# Editing a nanobody against a Bifidobacteriaceae toxin

The target was a toxin from Bifidobacteriaceae, or possibly one domain of it, and the binder was a nanobody. Every structure and binding effect described here was computed, and none was measured.

Target sequence: MDQYEEPIILPSALKHGVSENDILHAYRESRGPVYVNYDRDPPTIMYVGPGVSGAVWYEIGTARRRGFPQELIVHAMKARKGYLEKEGLK

Starting nanobody: DVQLVESGGGSVQAGGSLRLSCAASGRISSDYVMAWFRQAPGKEREFVVAISVGGGSTSYADSVKGRFTISVDNAKDTVYLQMNSLKPEDTAVYYCAALDIDESRGYYPFYWGLGTQVTVSS

Backbone model:
Amino acid sequence: MDQYEEPIILPSALKHGVSENDILHAYRESRGPVYVNYDRDPPTIMYVGPGVSGAVWYEIGTARRRGFPQELIVHAMKARKGYLEKEGLK
Amino acid sequence: DVQLVESGGGSVQAGGSLRLSCAASGRISSDYVMAWFRQAPGKEREFVVAISVGGGSTSYADSVKGRFTISVDNAKDTVYLQMNSLKPEDTAVYYCAALDIDESRGYYPFYWGLGTQVTVSS
Repeated sequence: MDQYEEPIILPSALKHGVSENDILHAYRESRGPVYVNYDRDPPTIMYVGPGVSGAVWYEIGTARRRGFPQELIVHAMKARKGYLEKEGLK
Repeated sequence: DVQLVESGGGSVQAGGSLRLSCAASGRISSDYVMAWFRQAPGKEREFVVAISVGGGSTSYADSVKGRFTISVDNAKDTVYLQMNSLKPEDTAVYYCAALDIDESRGYYPFYWGLGTQVTVSS
């Protein structure tokens, strides 16, 4: 994460039922990147971070579009095991 | 592609209000982020506000929080900017913008309107 401004949460990030509070907390406390999807322009950059409780970890996908200053949160769901393992988490 | 046409600009005294409209030539779907930017003479274009149409998530520049409100009327394919408590520093050309986040494309096209002048006199 290279910005601390309020991001825009896209509908694609809401489709797995993660609350906006958990998404924003995981975004602010994120670790990574654990994966970058270069099939997109801009690329989707995947991070992992804890929800508000700290007990559940989420994967958060972000994108930064040239000319648009807000970061876009394009994906959010409970973190995949492989992504957690990359950051030394279980 | 979508074409964007702004209207509602004009001159007002400080403390006044204006409502800008941005009509889209195509449908404003849930896959759009709609935004307003502005540019004062001799300055770079700056972000004002954005809204995710489908999710309702908004982000306002600190300089306009509490004074400006973005909204979308999907039935009319129109975005509005309600500007209250206007100040001389709000004087600028205001541009409507659309970011198409349709997952099927693999990229996010960005479209600009032609702009509408807002002038706030003291």

Residues are numbered sequentially along each chain, with no antibody numbering scheme.

The starting design sat mostly against the toxin's loops. Its Val33, Phe37, Phe47, Ala50, Leu99 and Phe110 gathered around the target's Phe68. In CDR2, Ser57 hydrogen-bonded to the backbone of the target's Ile9, and Ser59 to its Gln70. CDR3 reached across the target's Leu10, Arg65 and the loop from Arg40 to Pro42.

A script chose the edits. Each mutant was built on the best design so far, called the working design, and compared with it.

## Mutant 1: CDR3 positions 99, 101, 103 and 108

This mutant changed leucine 99 to isoleucine, isoleucine 101 to valine, glutamate 103 to lysine and tyrosine 108 to glutamine. On the target, Leu99 had touched Arg65 and Phe68, Ile101 had touched Leu10, and Glu103 had formed a salt bridge and backbone hydrogen bond with Arg40. Tyr108 had lain against Pro42, Arg65 and Leu72.

In silico, the edits left affinity about the same, and they were not kept. Ile99 held the old contacts, and Val101 added the target's Leu72. Lys103 put a like charge beside Arg40, Gln108 retained only a backbone bond to Arg65, and Gly106 lost its bond to the target's Asp41. Gains and losses may have cancelled.

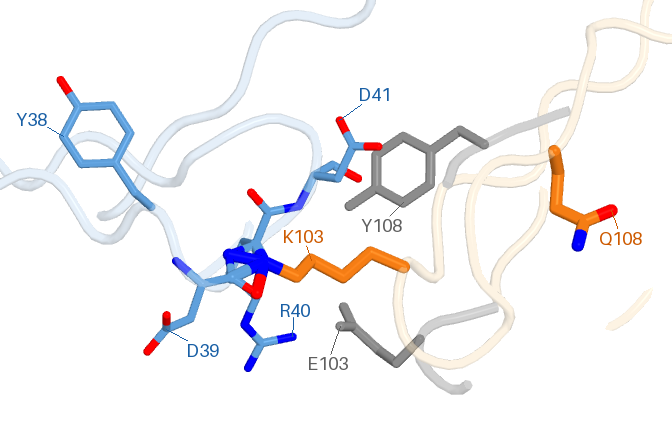
Glutamate 103 to lysine and tyrosine 108 to glutamine near the target's Tyr38 to Asp41, with the old binder laid onto the new pose, old side chains gray, new ones orange and target residues blue. Throughout, dashed lines are the polar contacts of just the one model drawn; some don't hold up in repeat predictions, and the text doesn't count them.

## Mutant 2: Position 103

Next came glutamate 103 to leucine alone, replacing the CDR3 residue paired with the target's Arg40.

The variant showed essentially unchanged predicted binding and was set aside. Leu103 made no steady contact with the target, which suggests the salt bridge had contributed little. Exposed charge pairs often gain little over being solvated separately.

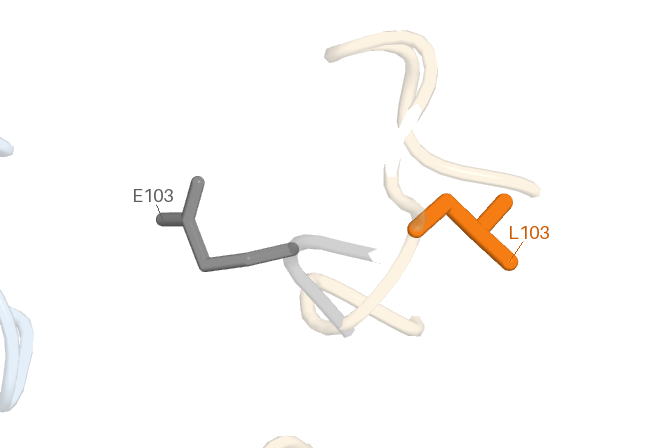
Glutamate 103 to leucine, with the old binder laid onto the new pose and no target residue near enough to draw.

## Mutant 3: Position 50

In CDR2, the edit was alanine 50 to leucine. The alanine's methyl group had rested against the target's Phe68.

This mutant was expected to bind far less tightly than the working design and was discarded. It had no reliable pose. A plausible explanation is that leucine took up space the Phe68 ring needed.

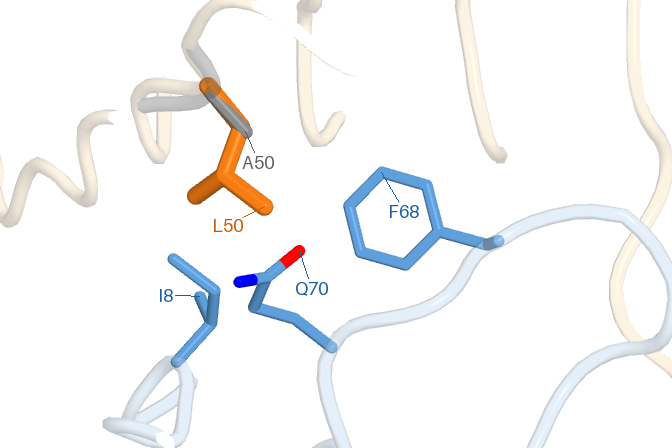
Alanine 50 to leucine, laid onto the earlier pose beside the target's Ile8, Phe68 and Gln70.

## Mutant 4: Position 106

This edit changed glycine 106 to serine in CDR3, where the glycine had made a backbone-to-backbone hydrogen bond with the target's Asp41.

Predicted binding stayed level, so glycine remained. Ser106 made the same bond, and the binder's Arg105 gained a backbone bond to the target's Arg40. A main-chain contact can survive a new side chain if the loop keeps its shape.

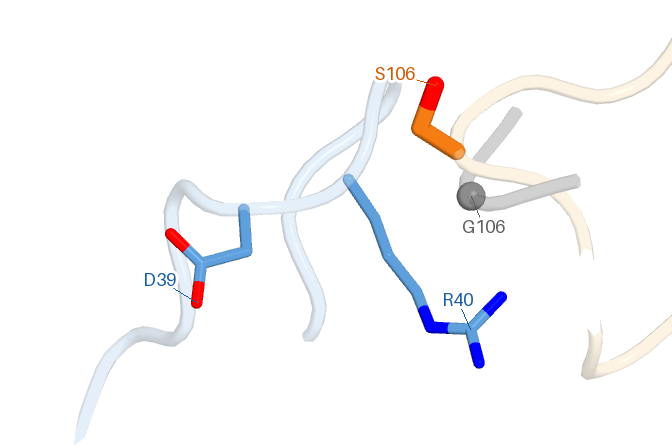
Glycine 106 to serine near the target's Asp39 and Arg40.

## Mutant 5: Position 99

Here the edit was leucine 99 to tyrosine. This CDR3 leucine had nestled against the target's Arg65 and Phe68.

In silico, tyrosine lowered affinity, and it was dropped. The complex could not be modelled with confidence. A long, rigid ring with a polar tip may fit poorly in a space that accepted leucine and, in mutant 1, isoleucine.

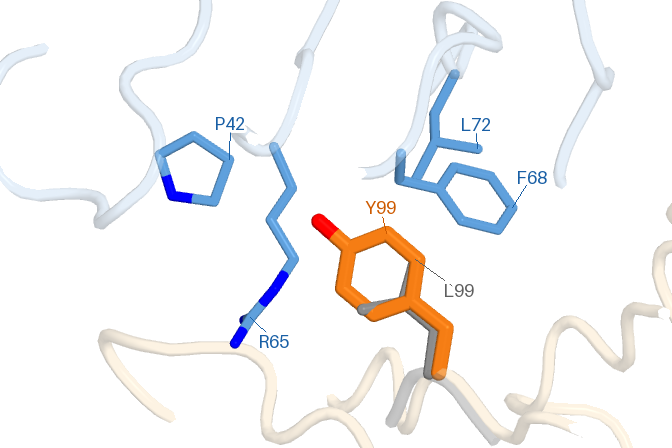
Leucine 99 to tyrosine among the target's Pro42, Arg65, Phe68 and Leu72.

## Mutant 6: Position 55

This mutant changed glycine 55 to serine in CDR2. The glycine had only grazed the target's Pro11, Leu14 and Glu20.

The variant showed improved predicted binding and became the working design. Ser55 hydrogen-bonded to the backbone of the target's Ile9 and settled against Pro11. Exposed backbone offers ready partners for a small polar residue, and serine was probably just large enough to make use of them.

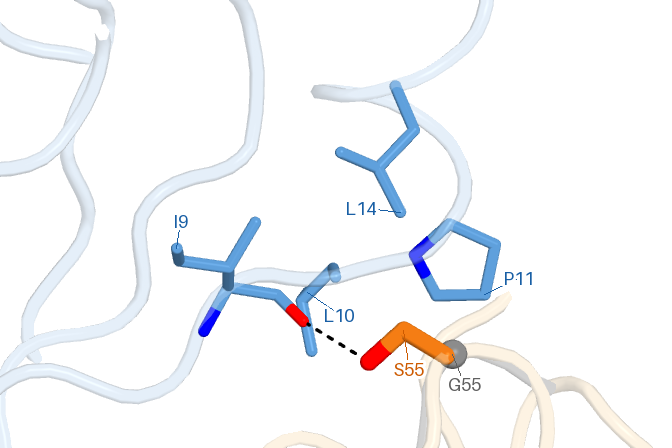
Glycine 55 to serine beside the target's Ile9, Leu10, Pro11 and Leu14.

## Mutant 7: Position 101

Isoleucine 101 to valine, part of mutant 1, was now tried alone. The CDR3 isoleucine had leaned on the target's Leu10.

The mutant was expected to bind more tightly than the working design, and valine was carried forward. Val101 touched the same Leu10, so the contacts did not explain the gain. Losing a carbon may have eased a snug fit.

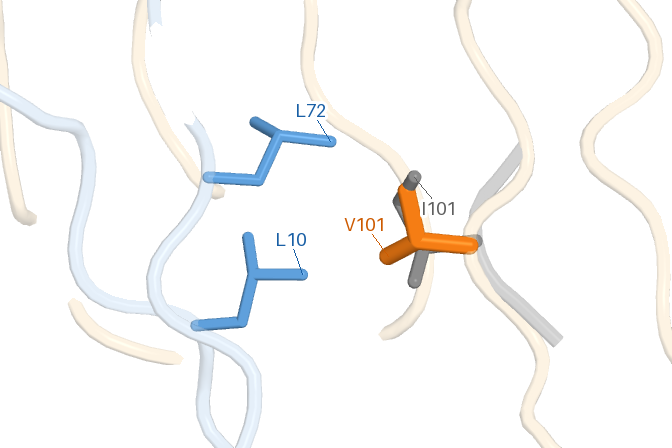
Isoleucine 101 to valine near the target's Leu10 and Leu72.

## Mutant 8: Position 52

The edit here was serine 52 to valine. This CDR2 serine had lightly brushed the target from Ile8 to Pro11.

Predicted binding dropped sharply, and serine stayed. Val52 pressed against the target's Pro11, while Leu99 and Tyr108 picked up its Leu72 and Val74, respectively. However, the binder's Val33 lost Phe68, and Phe47 lost both Phe68 and Pro69. The branched side chain seems to have nudged the binder out of its seat.

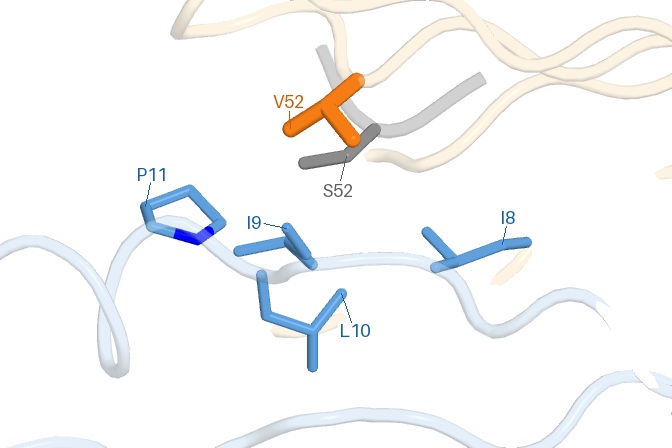
Serine 52 to valine beside the target's Ile8 to Pro11.

## Mutant 9: Position 101

This mutant changed valine 101 to alanine, shortening the CDR3 side chain that met the target's Leu10.

In silico, affinity hardly changed, and valine was retained. Ala101 only skimmed Leu10. Close packing here apparently mattered little, and avoiding isoleucine's bulk may have mattered more.

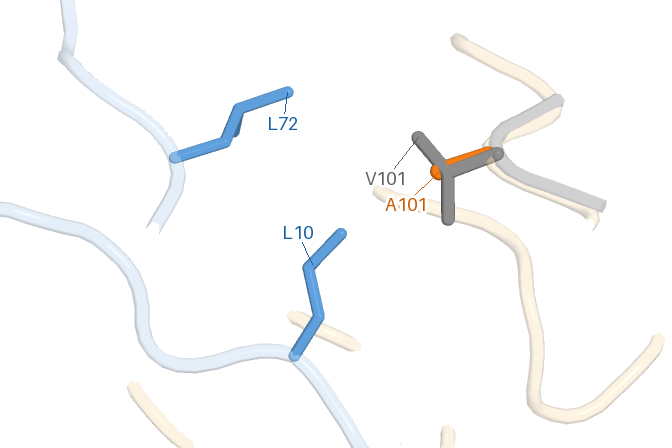
Valine 101 to alanine near the target's Leu10 and Leu72.

## Mutant 10: Position 108

Next was tyrosine 108 to tryptophan in CDR3. The tyrosine had covered the target's Pro42, Arg65 and Leu72, with a backbone hydrogen bond to Arg65.

The variant showed about the same predicted binding and was not adopted. Trp108 preserved those contacts and also reached the target's Ala63 and Val74. The site evidently had room for a larger ring, but covering more surface brought no clear benefit.

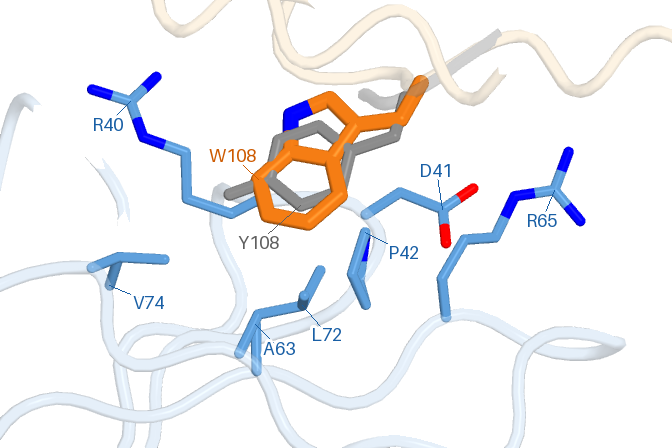
Tyrosine 108 to tryptophan among the target's Arg40 to Pro42, Ala63, Arg65, Leu72 and Val74.

## Mutant 11: Position 106

This edit changed glycine 106 to valine, at the CDR3 residue bonded to the backbone of the target's Asp41.

The mutant was expected to bind about as well as the working design, which stayed in place. The bond persisted, and the neighboring Tyr107 gained packing and a hydrogen bond with the target's Arg65. As with serine, the main chain seemed to be what counted.

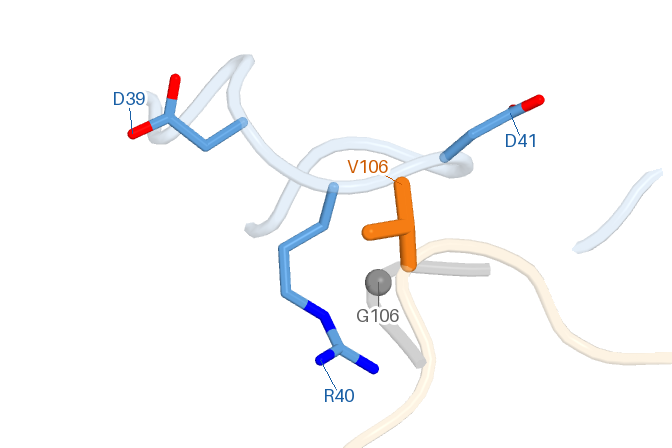
Glycine 106 to valine near the target's Asp39, Arg40 and Asp41.

## Mutant 12: Position 55

Changing serine 55 to glycine restored the original CDR2 residue. The serine had bonded to the target's Ile9 backbone and touched Pro11.

Predicted binding fell, so serine was kept. Gly55 lost the hydrogen bond and made only glancing contact with the target's Pro11 and Glu20. This mirrored mutant 6 and supported a real role for the serine in the model.

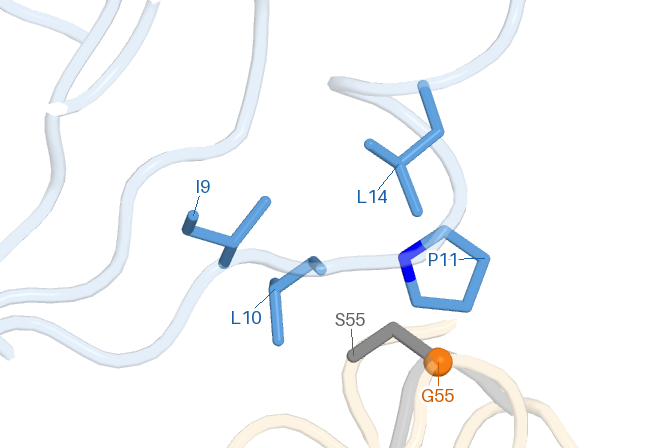
Serine 55 to glycine beside the target's Ile9, Leu10, Pro11 and Leu14.

## Mutant 13: Positions 59, 99, 103 and 110

This mutant combined serine 59 to glutamate in CDR2 with leucine 99 to isoleucine, glutamate 103 to glycine and phenylalanine 110 to histidine in CDR3. Ser59 had touched the target's Ile8 and hydrogen-bonded to Gln70 and the Glu6 backbone. Leu99 and Phe110 had both met Arg65 and Phe68. Glu103 had by now bonded to the target's Ser12 and Lys15 as well as Arg40.

In silico, the combination greatly lowered affinity and was discarded. No dependable pose emerged, and no single edit can be blamed. Glu59 may have brought unwelcome bulk and charge near the target's Glu6, and histidine may have made the Phe68 surroundings too polar.

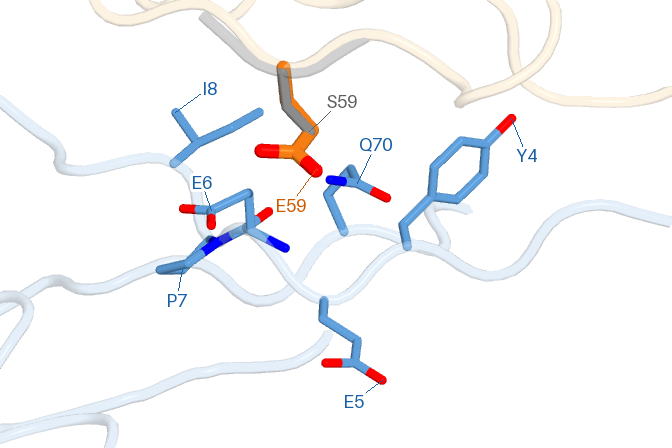
Serine 59 to glutamate, laid onto the earlier pose beside the target's Tyr4 to Ile8 and Gln70.

## Mutant 14: CDR3 positions 100, 108, 109 and 110

The edits were aspartate 100 to arginine, tyrosine 108 to isoleucine, proline 109 to tyrosine and phenylalanine 110 to leucine. Asp100 had made no steady contact, and Pro109 had just brushed the target's Arg65. Tyr108 had covered Pro42, Arg65 and Leu72, while Phe110 had met Arg65 and Phe68.

The variant showed improved predicted binding, and all four edits entered the working design. Arg100 and Tyr109 still had little to do with the target. Ile108 gave up Leu72 but kept Pro42 and Arg65 and added a backbone bond with Asp41, while Leu110 lay against Gly67.

Elsewhere, the binder's Ala35 met Phe68 as Phe47 and Ala50 let go of it. Val33 gained the target's Ile8, and Leu99 gained Leu72. Smaller nonpolar residues may have let the interface resettle, but the credit belongs to the group.

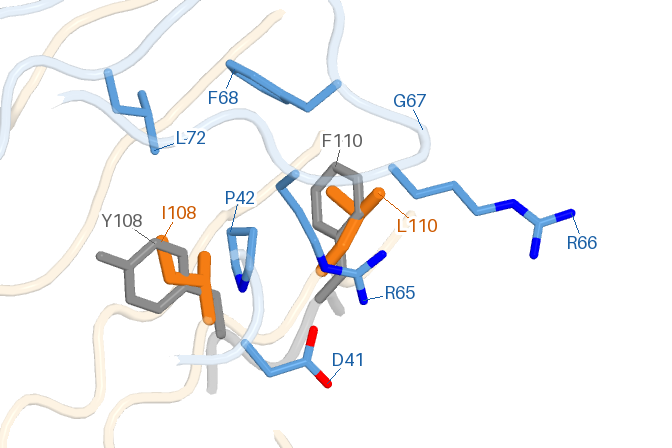
Tyrosine 108 to isoleucine and phenylalanine 110 to leucine near the target's Asp41, Pro42, Arg65 to Phe68 and Leu72.

## Mutant 15: Positions 35, 99, 107 and 110

This mutant changed alanine 35 to serine in CDR1, plus leucine 99 to threonine, tyrosine 107 to valine and leucine 110 to glutamine in CDR3. Ala35 had touched the target's Phe68, and Leu99 its Arg65, Phe68 and Leu72. Tyr107 had rested on Asp41, and Leu110 on Gly67.

It was expected to bind far less tightly than the working design and was not kept. Ser35, Thr99 and Val107 made only faint contacts, although Gln110 reached Arg65 and Phe68, and Ile108 reached Leu72. The edits were not separated, but a looser, more polar setting for Phe68 is a likely cause.

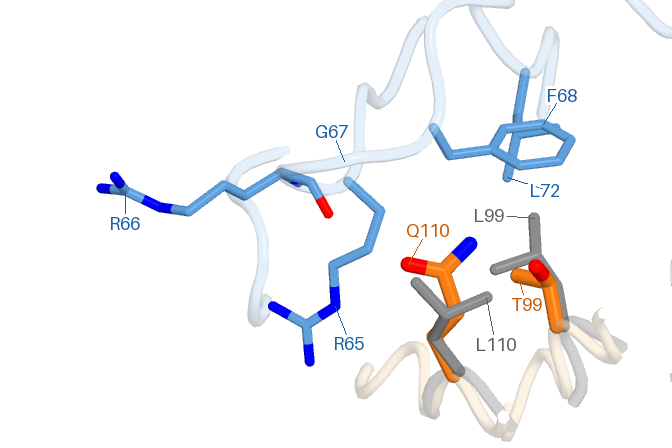
Leucine 110 to glutamine and leucine 99 to threonine near the target's Arg65 to Phe68 and Leu72.

## Mutant 16: Position 52

This edit changed serine 52 to asparagine, at the CDR2 position lying loosely along the target's Ile8 to Pro11.

Predicted binding dropped, and serine stayed. The pose shifted, leaving Asn52 just brushing Pro11 and Leu14. The binder's Val33 moved from Ile8 to Leu10 and Pro11, and Phe37 gained Gln70, but Ala35 lost Phe68 and Phe47 lost Pro69. Since both valine and asparagine unsettled the interface, size was probably the problem.

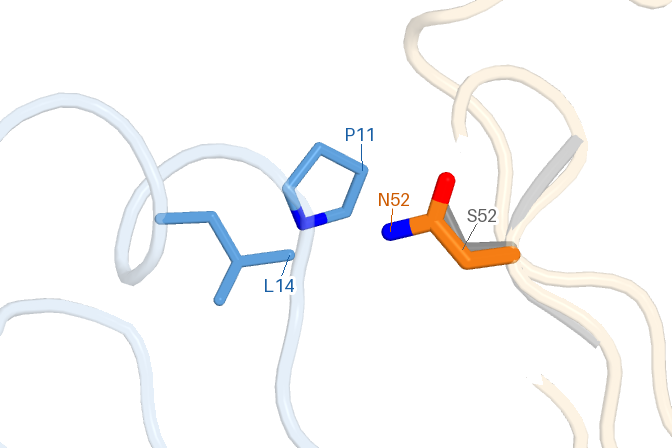
Serine 52 to asparagine near the target's Pro11 and Leu14, with the old binder laid onto the new pose.

## The final design

Mutant 14 was the best overall, carrying Ser55, Arg100, Val101, Ile108, Tyr109 and Leu110. It was predicted to bind far better than the start, with a confidently modelled interface.

Final nanobody: DVQLVESGGGSVQAGGSLRLSCAASGRISSDYVMAWFRQAPGKEREFVVAISVGSGSTSYADSVKGRFTISVDNAKDTVYLQMNSLKPEDTAVYYCAALRVDESRGYIYLYWGLGTQVTVSS

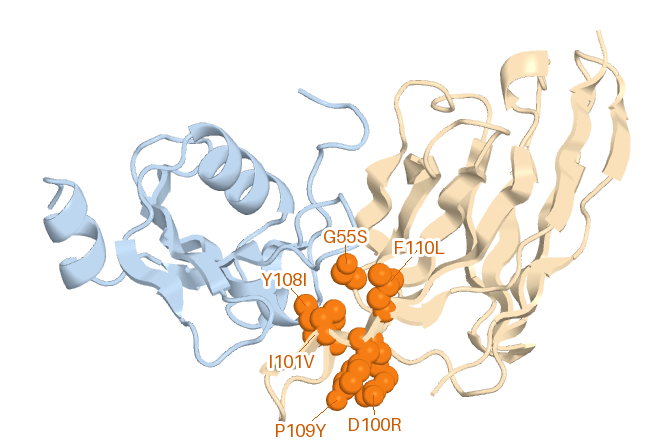
The final complex, with the target pale blue, the binder pale orange and side chains that differ from the start as orange spheres.

## What this target wants

The predictions favor a close, nonpolar setting for the target's Phe68 and Pro69, supplied here by the binder's Ala35, Phe37, Phe47 and Leu99. Position 50 should stay small, and position 99 aliphatic.

Along the target's Glu6 to Pro11, they favor small polar residues. The binder's Ser55 and Ser57 bonded to the Ile9 backbone, and Ser59 to the Glu6 backbone and Gln70, although only Ser55 was tested alone. Ser52 made little contact yet tolerated neither larger replacement.

CDR3 held the target's Arg40, Asp41 and Arg65 largely through its backbone, leaving latitude for side chains at 103, 106 and 108. Valine was preferred to isoleucine at 101, and Ile108 and Leu110 were favored as part of a group.

The predictions argue against added bulk at 50 and 52, tyrosine at 99, glycine at 55 and, less certainly, polar residues around Phe68.